The target is bacterial 3-dehydroquinate dehydratase.

Target sequence: MAKRTGAPRRKVLVINGPNLNLLGPREPQIYGKHTLDDIRVLLEQRFPDIHFDFFQSNHEGGIVDHVQAAMDGSYAGVVLNPGAYTHYSYAIRDAVAALPVPVIEVHLSNIFAREAFRSLSVIAPVCRGTIAGLGATGYILAVTALLKGESKGKRSR

Starting minibinder: MKRKPKYILKYDDGTEVPLYANPNYPDSLVTDLEDPDNSSIRIEDLFDESFDFEVDGEDISFVKVED

A model of the two together, with the target as the first chain:
């Protein structure tokens, strides 16, 4: 309760797509060593004045629904790791495009260097930016970018 | 031809990871030096200064590279 005397606490929404709930020591050379819970702890420690909402879903519609939670403009922005839906989900792309707040797309590995089909993100064009290949650090950078750019409100095309 | 990074992550052990603008996705930031399809954030718009942070007890410097 002691924290309620200043400006309203800023909020960031973090959404992780399919299979990201299985992160851990397996294949750390591709995805890094951090679980989603480890990433949550890192973010909360780095940004103690930020309220984070975290969601993970294996379902395209579930991700769409959670993206839509940011429609009221109450979040400073969204950090989105759409997993494999990156490459073909126009439903998620359209949900992101409708938001009044920026989205930073994040990938734990450099998806653009792996396979030819992974070289395309259909979501990137409606995001403020994309960070790939930095593991958990990419989430920290994404939140930093959202907090610095929150006054703009406009998404890149 | 070697591209100039927009930023560098500097780790406590002296390791440096350069970050590049991806020419095919101008608002994307990537770590891979040798892949022309790397992605990036619009760095000039989002990261206009250097800053430090920590991951797993290791200090990291995010350093803006000036021209």
């Amino acid at each position: 309760m002691a924290k309620r005397t200043g400006a309203p606490r800023r909020k960031v929404l973090v959404i992780n797509g399919p299979n990201l709930n299985l992160l851990g020591p397996r294949e750390p050379q591709i995805y890094g060593k951090h679980t989603l819970d480890d990433i949550r702890v890192l973010l909360e420690q780095r940004f103690p004045d930020i309220h984070f909402d975290f969601f993970q879903s294996n379902h395209e519609g579930g991700i769409v629904d959670h993206v839509q939670a940011a429609m009221d403009g109450s979040y400073a922005g969204v950090v989105l790791n759409p997993g494999a839906y990156t490459h073909y989900s126009y439903a998620i792309r359209d949900a992101v495009a409708a938001l009044p707040v920026p989205v930073i797309e994040v990938h734990l590995s450099n998806i653009f260097a792996r396979e030819a089909f992974r070289s395309l993100s259909v979501i990137a064009p409606v995001c403020r930016g994309t960070i790939a290949g930095l593991g958990a650090t990419g989430y920290i950078l994404a939140v930093t970018a959202l907090l610095k750019g929150e006054s703009k409100g406009k998404r890149s095309r | 031809m070697k591209r100039k990074p927009k930023y560098i992550l500097k780790y406590d052990d002296g390791t440096e990871v350069p970050l590049y603008a991806n020419p095919n996705y101008p608002d994307s930031l990537v770590t891979d030096l040798e892949d022309p399809d790397n992605s990036s954030i619009r760095i000039e718009d989002l990261f206009d200064e250097s800053f430090d942070f920590e991951v797993d007890g290791e200090d990291i410097s995010f350093v803006k590279v000036e021209d």

All structures and effects on binding here are a prediction model's estimates, presumably reasonable but not measured.

## Trial 1: Positions 29, 42 and 62

Is predicted binding diminished by mutating the binder's leucine 29 to alanine, arginine 42 to glutamate and phenylalanine 62 to valine? Leu29 forms backbone hydrogen bonds with target Thr130 and Ala132, Arg42 grazes target Arg128, and Phe62 rests on target Leu141.

Yes, it is diminished, and the starting design remains the incumbent, the best so far. The variant cannot be placed reliably on the target. Smaller hydrophobic side chains may loosen the packing, but no mutation can be blamed individually.

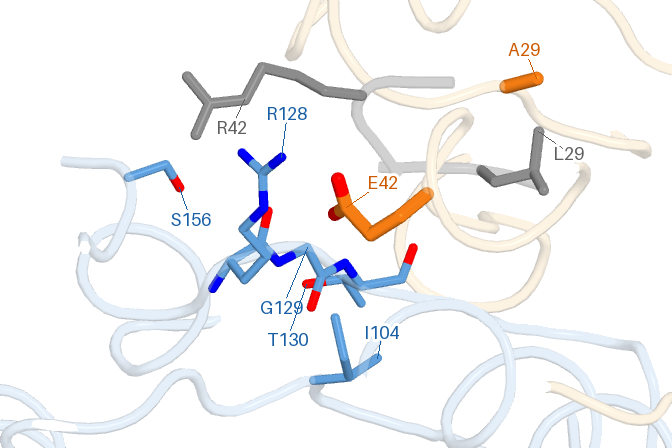
Arginine 42 to glutamate and leucine 29 to alanine, overlaid on the earlier pose near target Arg128 and Thr130, with old side chains gray, new ones orange and target residues blue. Each close-up shows one of several predicted models, with close polar atoms joined by dashes; some don't hold up in repeat predictions, and the text doesn't count them.

## Trial 2: Position 62

How does phenylalanine 62 to leucine, on a strand facing target Leu141, change binding?

It boosts predicted binding and is carried forward. Leu62 still meets Leu141, while the binder shifts so that its Leu46 reaches target Ile131 and its Thr31 leaves target Leu134. A smaller but still hydrophobic side chain may let the surfaces settle together better.

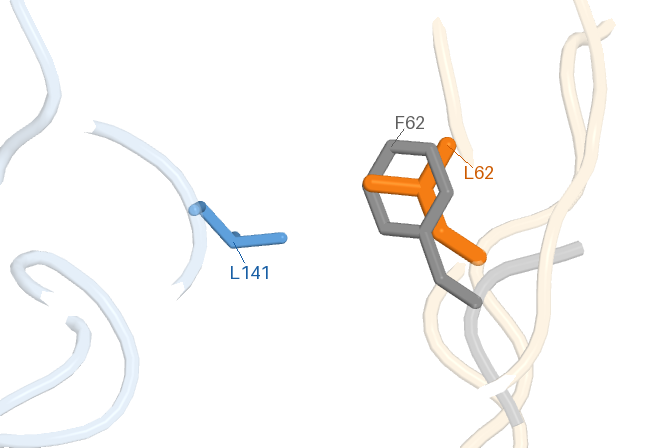
Phenylalanine 62 to leucine, beside target Leu141.

## Trial 3: Positions 22, 27 and 38

Is binding increased, decreased or unchanged by asparagine 22 to histidine, aspartate 27 to asparagine and asparagine 38 to aspartate? In the incumbent's loops, Asn22 brushes target Phe112, Asp27 has no lasting contact, and Asn38 skims target Leu120, Ser121 and Pro125.

Predicted binding is decreased, so the incumbent stays. No dependable pose emerges to show which mutation is responsible.

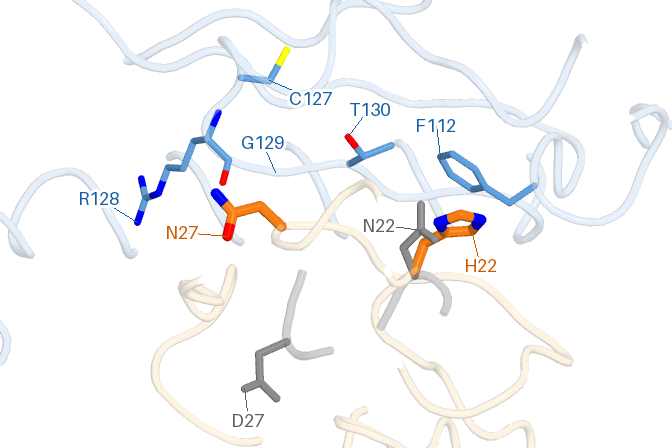
Aspartate 27 to asparagine and asparagine 22 to histidine, overlaid on the earlier pose near target Phe112, Arg128 and Thr130.

## Trial 4: Position 22

How does asparagine 22 to histidine alone, at that light contact with target Phe112, compare with the incumbent?

It falls short in predicted affinity, again without a trustworthy pose. This mutation is thus enough to do harm, perhaps because the ring fits the loop less well than a compact amide.

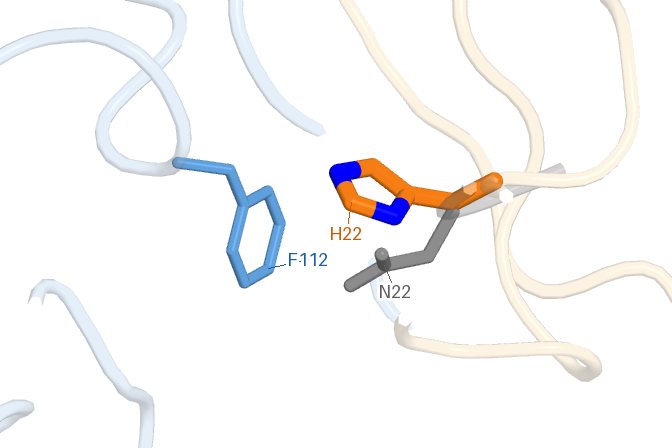
Asparagine 22 to histidine, beside target Phe112.

## Trial 5: Positions 24, 27 and 35

Do asparagine 24 to aspartate, aspartate 27 to asparagine and aspartate 35 to isoleucine make the binder stickier? The first two loop residues have no regular target partner, and Asp35 just reaches target Leu120.

No, it is modelled as about equally sticky, and the incumbent stays. In a shifted pose, Asn27 hydrogen-bonds to the target backbone at Arg128 and Thr130, and binder Tyr25 gains target Ser121 and Ala124. These extra contacts bring no clear net benefit.

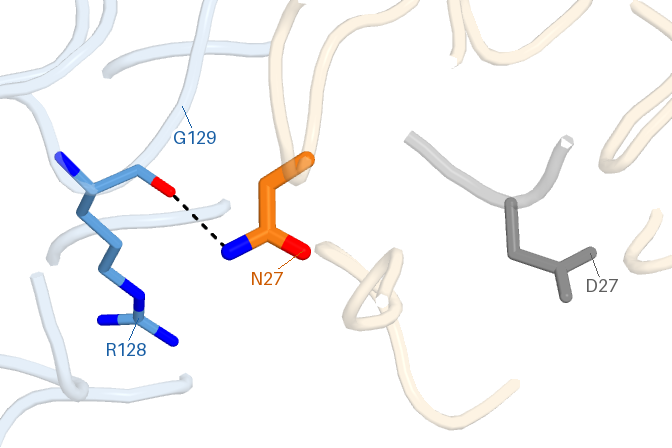
Aspartate 27 to asparagine near target Arg128 and Gly129, with the old binder overlaid on the new pose.

## Trial 6: Position 42

Does arginine 42 to lysine, at a loop site now lacking a stable target contact, favour or disfavour binding?

It is predicted to do neither and is not kept. The binder shifts, with Lys42 lying against target Arg128 and Gly129 and hydrogen-bonding to the backbone of target Cys127 and Thr130. Retaining a long, positive side chain may explain the similar result.

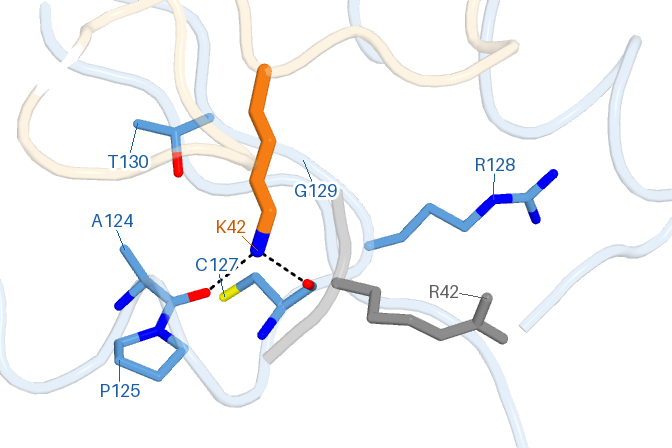
Arginine 42 to lysine near target Cys127 through Thr130, with the old binder overlaid on the new pose.

## Trial 7: Position 45

Is binding diminished by aspartate 45 to glutamate, at a loop position with no persistent target contact?

Yes, predicted binding is diminished, and Asp45 stays. The pose moves, but Glu45 finds no partner either. The contacts do not explain the loss.

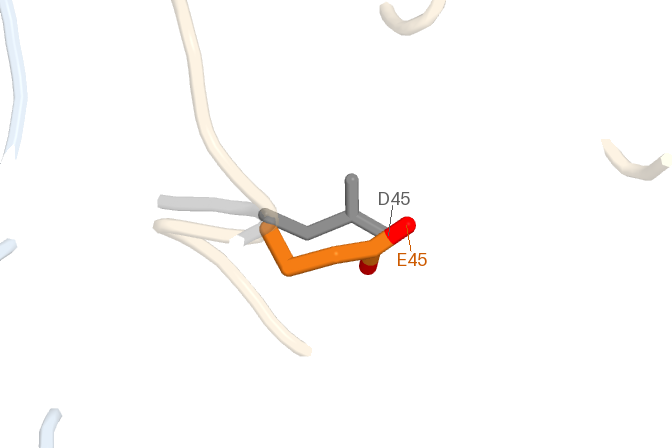
Aspartate 45 to glutamate, with no target residue close enough to draw.

## Trial 8: Positions 27, 31 and 46

How do aspartate 27 to asparagine, threonine 31 to proline and leucine 46 to phenylalanine change binding? Of these loop residues, only Leu46 consistently touches the target, at Arg128, Ile131 and Ala145.

They boost predicted binding, and all three enter the incumbent. In the adjusted pose, Asn27 pairs backbones with target Thr130, Pro31 sits on target Gly133 and Leu134, and Phe46 covers target Gly129 and Ile131. Binder Tyr25 gains target Ser121 and Ala124.

The Asn27 and Tyr25 contacts also appear in trial 5 without benefit, hinting that the rigid proline or broad aromatic ring matters more, though neither is tested alone.

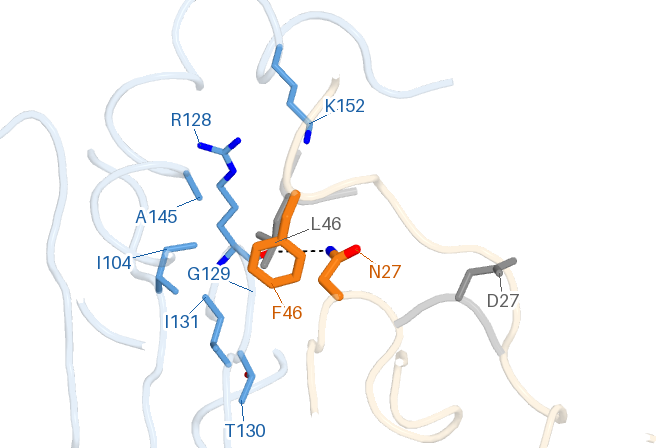
Leucine 46 to phenylalanine and aspartate 27 to asparagine, near target Gly129, Thr130 and Ile131.

## Trial 9: Position 47

Is binding increased, decreased or unchanged by phenylalanine 47 to glutamate? This loop residue nestles against Leu141, Thr144 and Ala145 on a target helix.

Computed binding is sharply decreased, and Phe47 stays. The variant has no convincing placement. A charged carboxylate is costly to bury and is probably a poor match for this largely nonpolar patch.

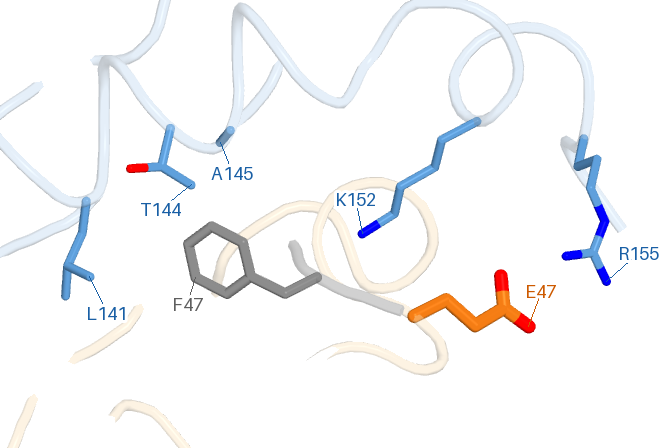
Phenylalanine 47 to glutamate, overlaid on the earlier pose near target Leu141, Thr144 and Ala145.

## Trial 10: Positions 29, 31 and 56

How does a variant with leucine 29 to glutamine, proline 31 to tryptophan and aspartate 56 to threonine compare with the incumbent? Leu29 pairs with target Thr130 and Ala132, Pro31 touches target Gly133 and Leu134, and Asp56 hydrogen-bonds to target His34.

It falls far short in predicted affinity and is dropped. Its pose is uncertain, and with three contact sites altered together, the cause remains open.

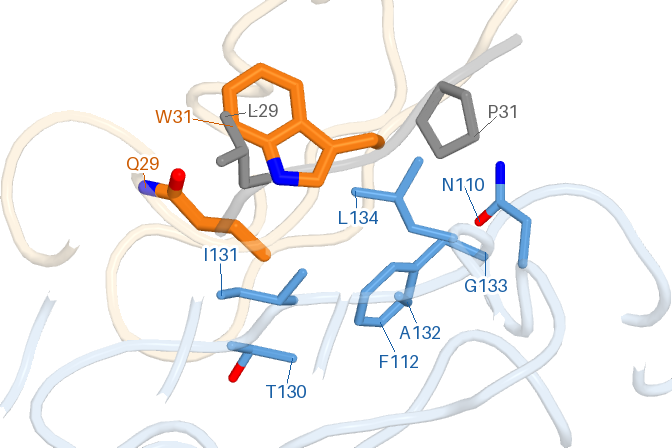
Proline 31 to tryptophan and leucine 29 to glutamine, overlaid on the earlier pose near target Thr130 through Leu134.

## Trial 11: Position 43

Does isoleucine 43 to glycine, at a loop position with no sustained target contact, make the binder stickier?

Yes, it is predicted to be far stickier, and this variant becomes the incumbent. Gly43 does not engage the target either, so contacts offer no explanation. Glycine may relieve crowding or allow a backbone turn that isoleucine resists.

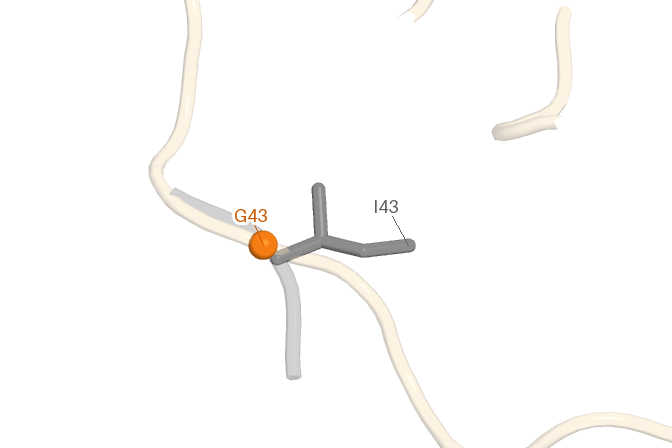
Isoleucine 43 to glycine, with no target residue close enough to draw.

## Trial 12: Positions 31, 54 and 56

Do proline 31 to serine, glutamate 54 to phenylalanine and aspartate 56 to tyrosine favour or disfavour binding? Pro31 contacts target Asn110, Gly133 and Leu134, Glu54 grazes target Ile140, and Asp56 leans on and hydrogen-bonds to target His34.

They strongly disfavour predicted binding and are discarded. No reliable complex emerges. Positions 31 and 56 also change in trial 10, suggesting that at least one matters.

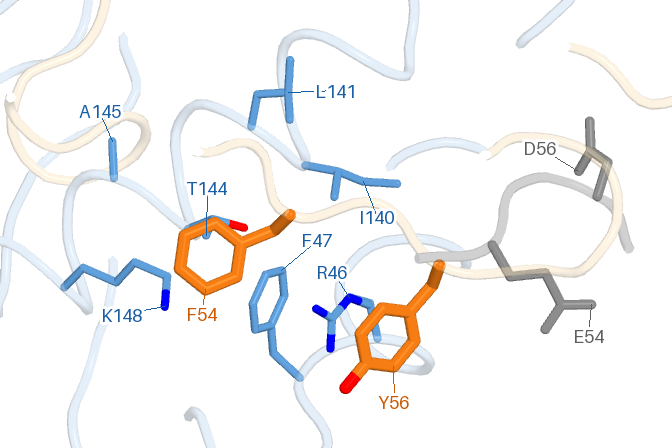
Aspartate 56 to tyrosine and glutamate 54 to phenylalanine, overlaid on the earlier pose near target Arg46, Ile140 and Thr144.

## Trial 13: Positions 47, 49 and 55

Is binding diminished by phenylalanine 47 to tyrosine, glutamate 49 to tryptophan and valine 55 to tryptophan? Phe47 covers target Leu141, Thr144 and Ala145, Glu49 forms a salt bridge with target Lys148, and Val55 meets target Leu42.

Yes, modelled binding is greatly diminished, and the incumbent stays. The binder repositions: Tyr47 leaves the helix, Trp49 only brushes target Arg128, and Trp55 lands on target Arg46, Thr144 and Lys148. Binder Phe46 also loses its contacts. The combined bulk may prevent the earlier fit.

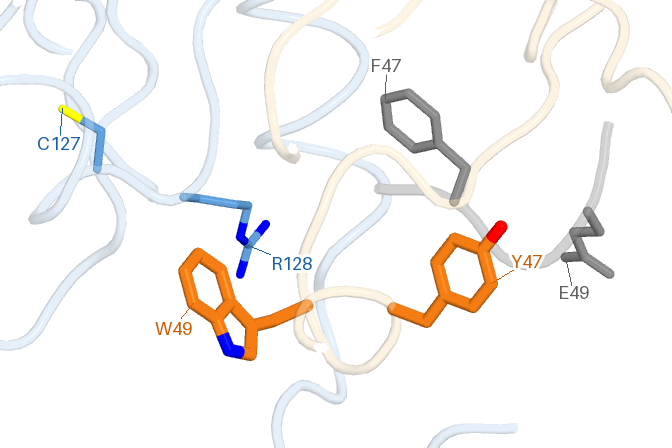
Glutamate 49 to tryptophan and phenylalanine 47 to tyrosine near target Cys127 and Arg128, with the old binder overlaid on the new pose.

## Trial 14: Position 37

How does aspartate 37 to glutamate, at a loop site with no regular target partner, change binding?

It leaves predicted binding about as it is and is not kept. Glu37 also stays free of the target, so the extra length probably has little to disturb.

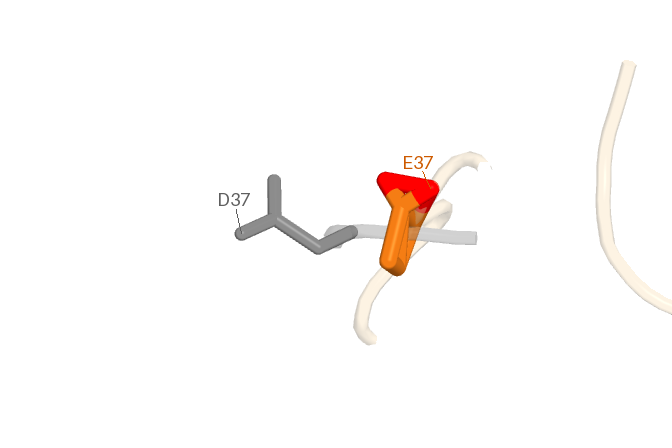
Aspartate 37 to glutamate, with no target residue close enough to draw.

## Trial 15: Position 27

Is binding increased, decreased or unchanged by asparagine 27 to phenylalanine, where the binder backbone pairs with target Thr130?

Predicted binding is greatly decreased, so Asn27 stays. Phe27 keeps the backbone bond and lies against target Arg128, while binder Asp56 loses its packing with target His34. The site may prefer a small polar residue, though the contacts hardly explain so large a loss.

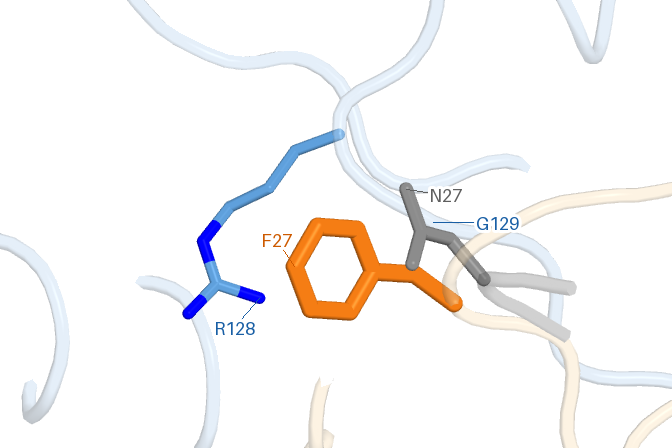
Asparagine 27 to phenylalanine, near target Arg128 and Gly129.

## Trial 16: Position 51

How does phenylalanine 51 to tryptophan, on a strand touching target Leu141 and Thr144, compare with the incumbent?

It falls far short in expected affinity and is dropped. Trp51 keeps both partners, but binder Val30 loses target Asn110. The larger ring may disturb the fit elsewhere.

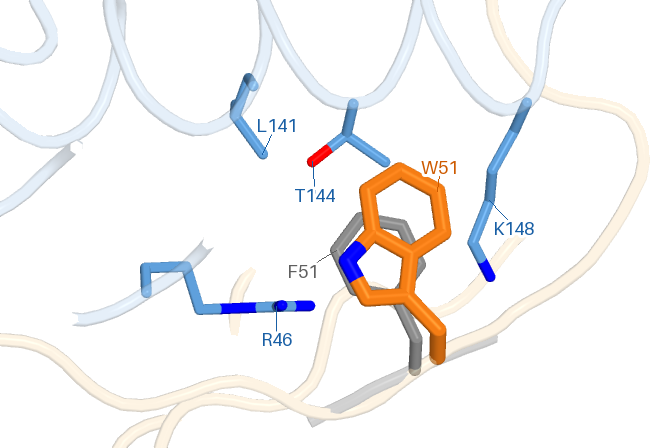
Phenylalanine 51 to tryptophan, near target Leu141 and Thr144.

## Trial 17: Position 19

Does leucine 19 to lysine, on a strand resting against target Leu134, make the binder stickier?

No, it is predicted to be much less sticky, and Leu19 stays. Lys19 still reaches Leu134, but binder Pro31 loses that contact and binder Asn22 loses target Phe112, among other rearrangements. A charge beside hydrophobic Leu134 probably costs more than the contacts gained elsewhere repay.

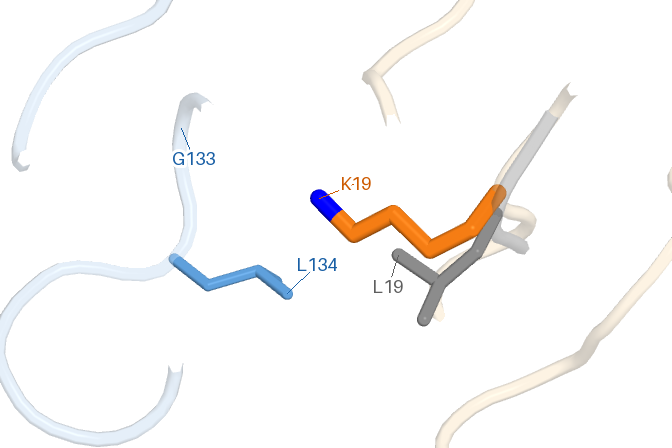
Leucine 19 to lysine, near target Gly133 and Leu134.

## Trial 18: Position 29

Does leucine 29 to tryptophan, in the strand that pairs with target Thr130 and Ala132, favour or disfavour binding?

It strongly disfavours computed binding and is discarded. Trp29 loses the backbone bonds and only skims Thr130, and binder Ser28 also slips off that residue. The bulky ring probably keeps the strands from aligning.

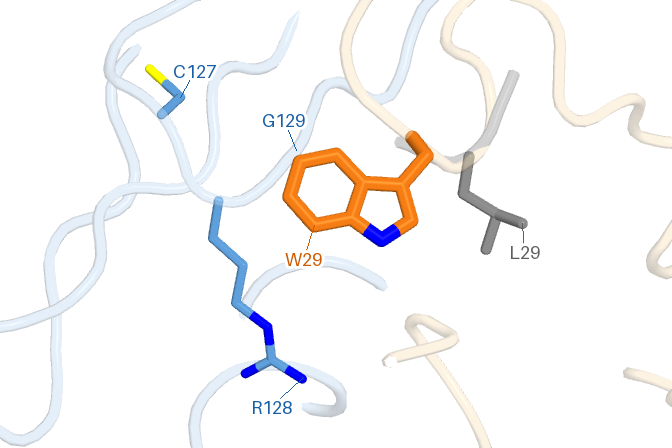
Leucine 29 to tryptophan near target Cys127, Arg128 and Gly129, with the old binder overlaid on the new pose.

## The final design

The best design carries phenylalanine 62 to leucine, aspartate 27 to asparagine, threonine 31 to proline, leucine 46 to phenylalanine and isoleucine 43 to glycine. It is predicted to bind far better than the start, with a confidently modelled interface.

Final sequence: MKRKPKYILKYDDGTEVPLYANPNYPNSLVPDLEDPDNSSIRGEDFFDESFDFEVDGEDISLVKVED

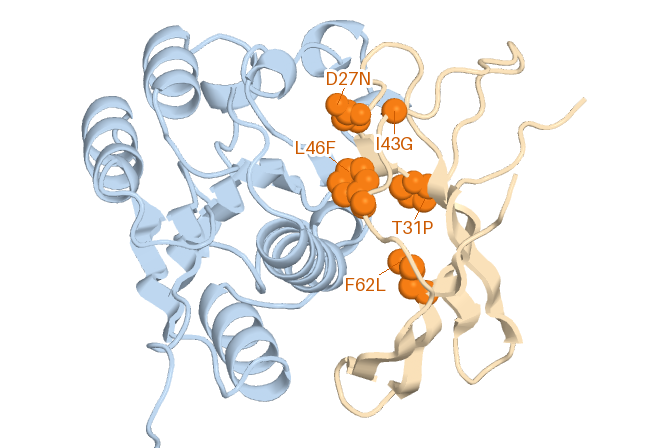
The whole final complex, with the target pale blue, the binder pale orange and side chains that differ from the start as orange spheres.

## What this target wants

The predictions favour backbone pairing with the target strand at Thr130 and Ala132, using leucine at binder position 29 and a small polar residue at 27. Nonpolar side chains flank this pairing: binder Phe46 covers target Gly129 and Ile131, while binder Leu9, Leu19 and Pro31 gather around target Leu134.

On the target helix bearing Leu141 and Thr144, they favour closely sized hydrophobic residues: binder Phe47, Phe51 and Leu62, alongside the untested Phe53. Binder Glu49 and Asp56 add polar links to target Lys148 and His34, though neither is tested alone. Away from direct contact, glycine is strongly preferred to isoleucine at binder position 43.

The predictions argue against lysine at binder position 19 or glutamate at 47, both of which put charge on nonpolar surface. They also disfavour added aromatic bulk at 22, 27, 29 and 51, and a longer acidic side chain at 45.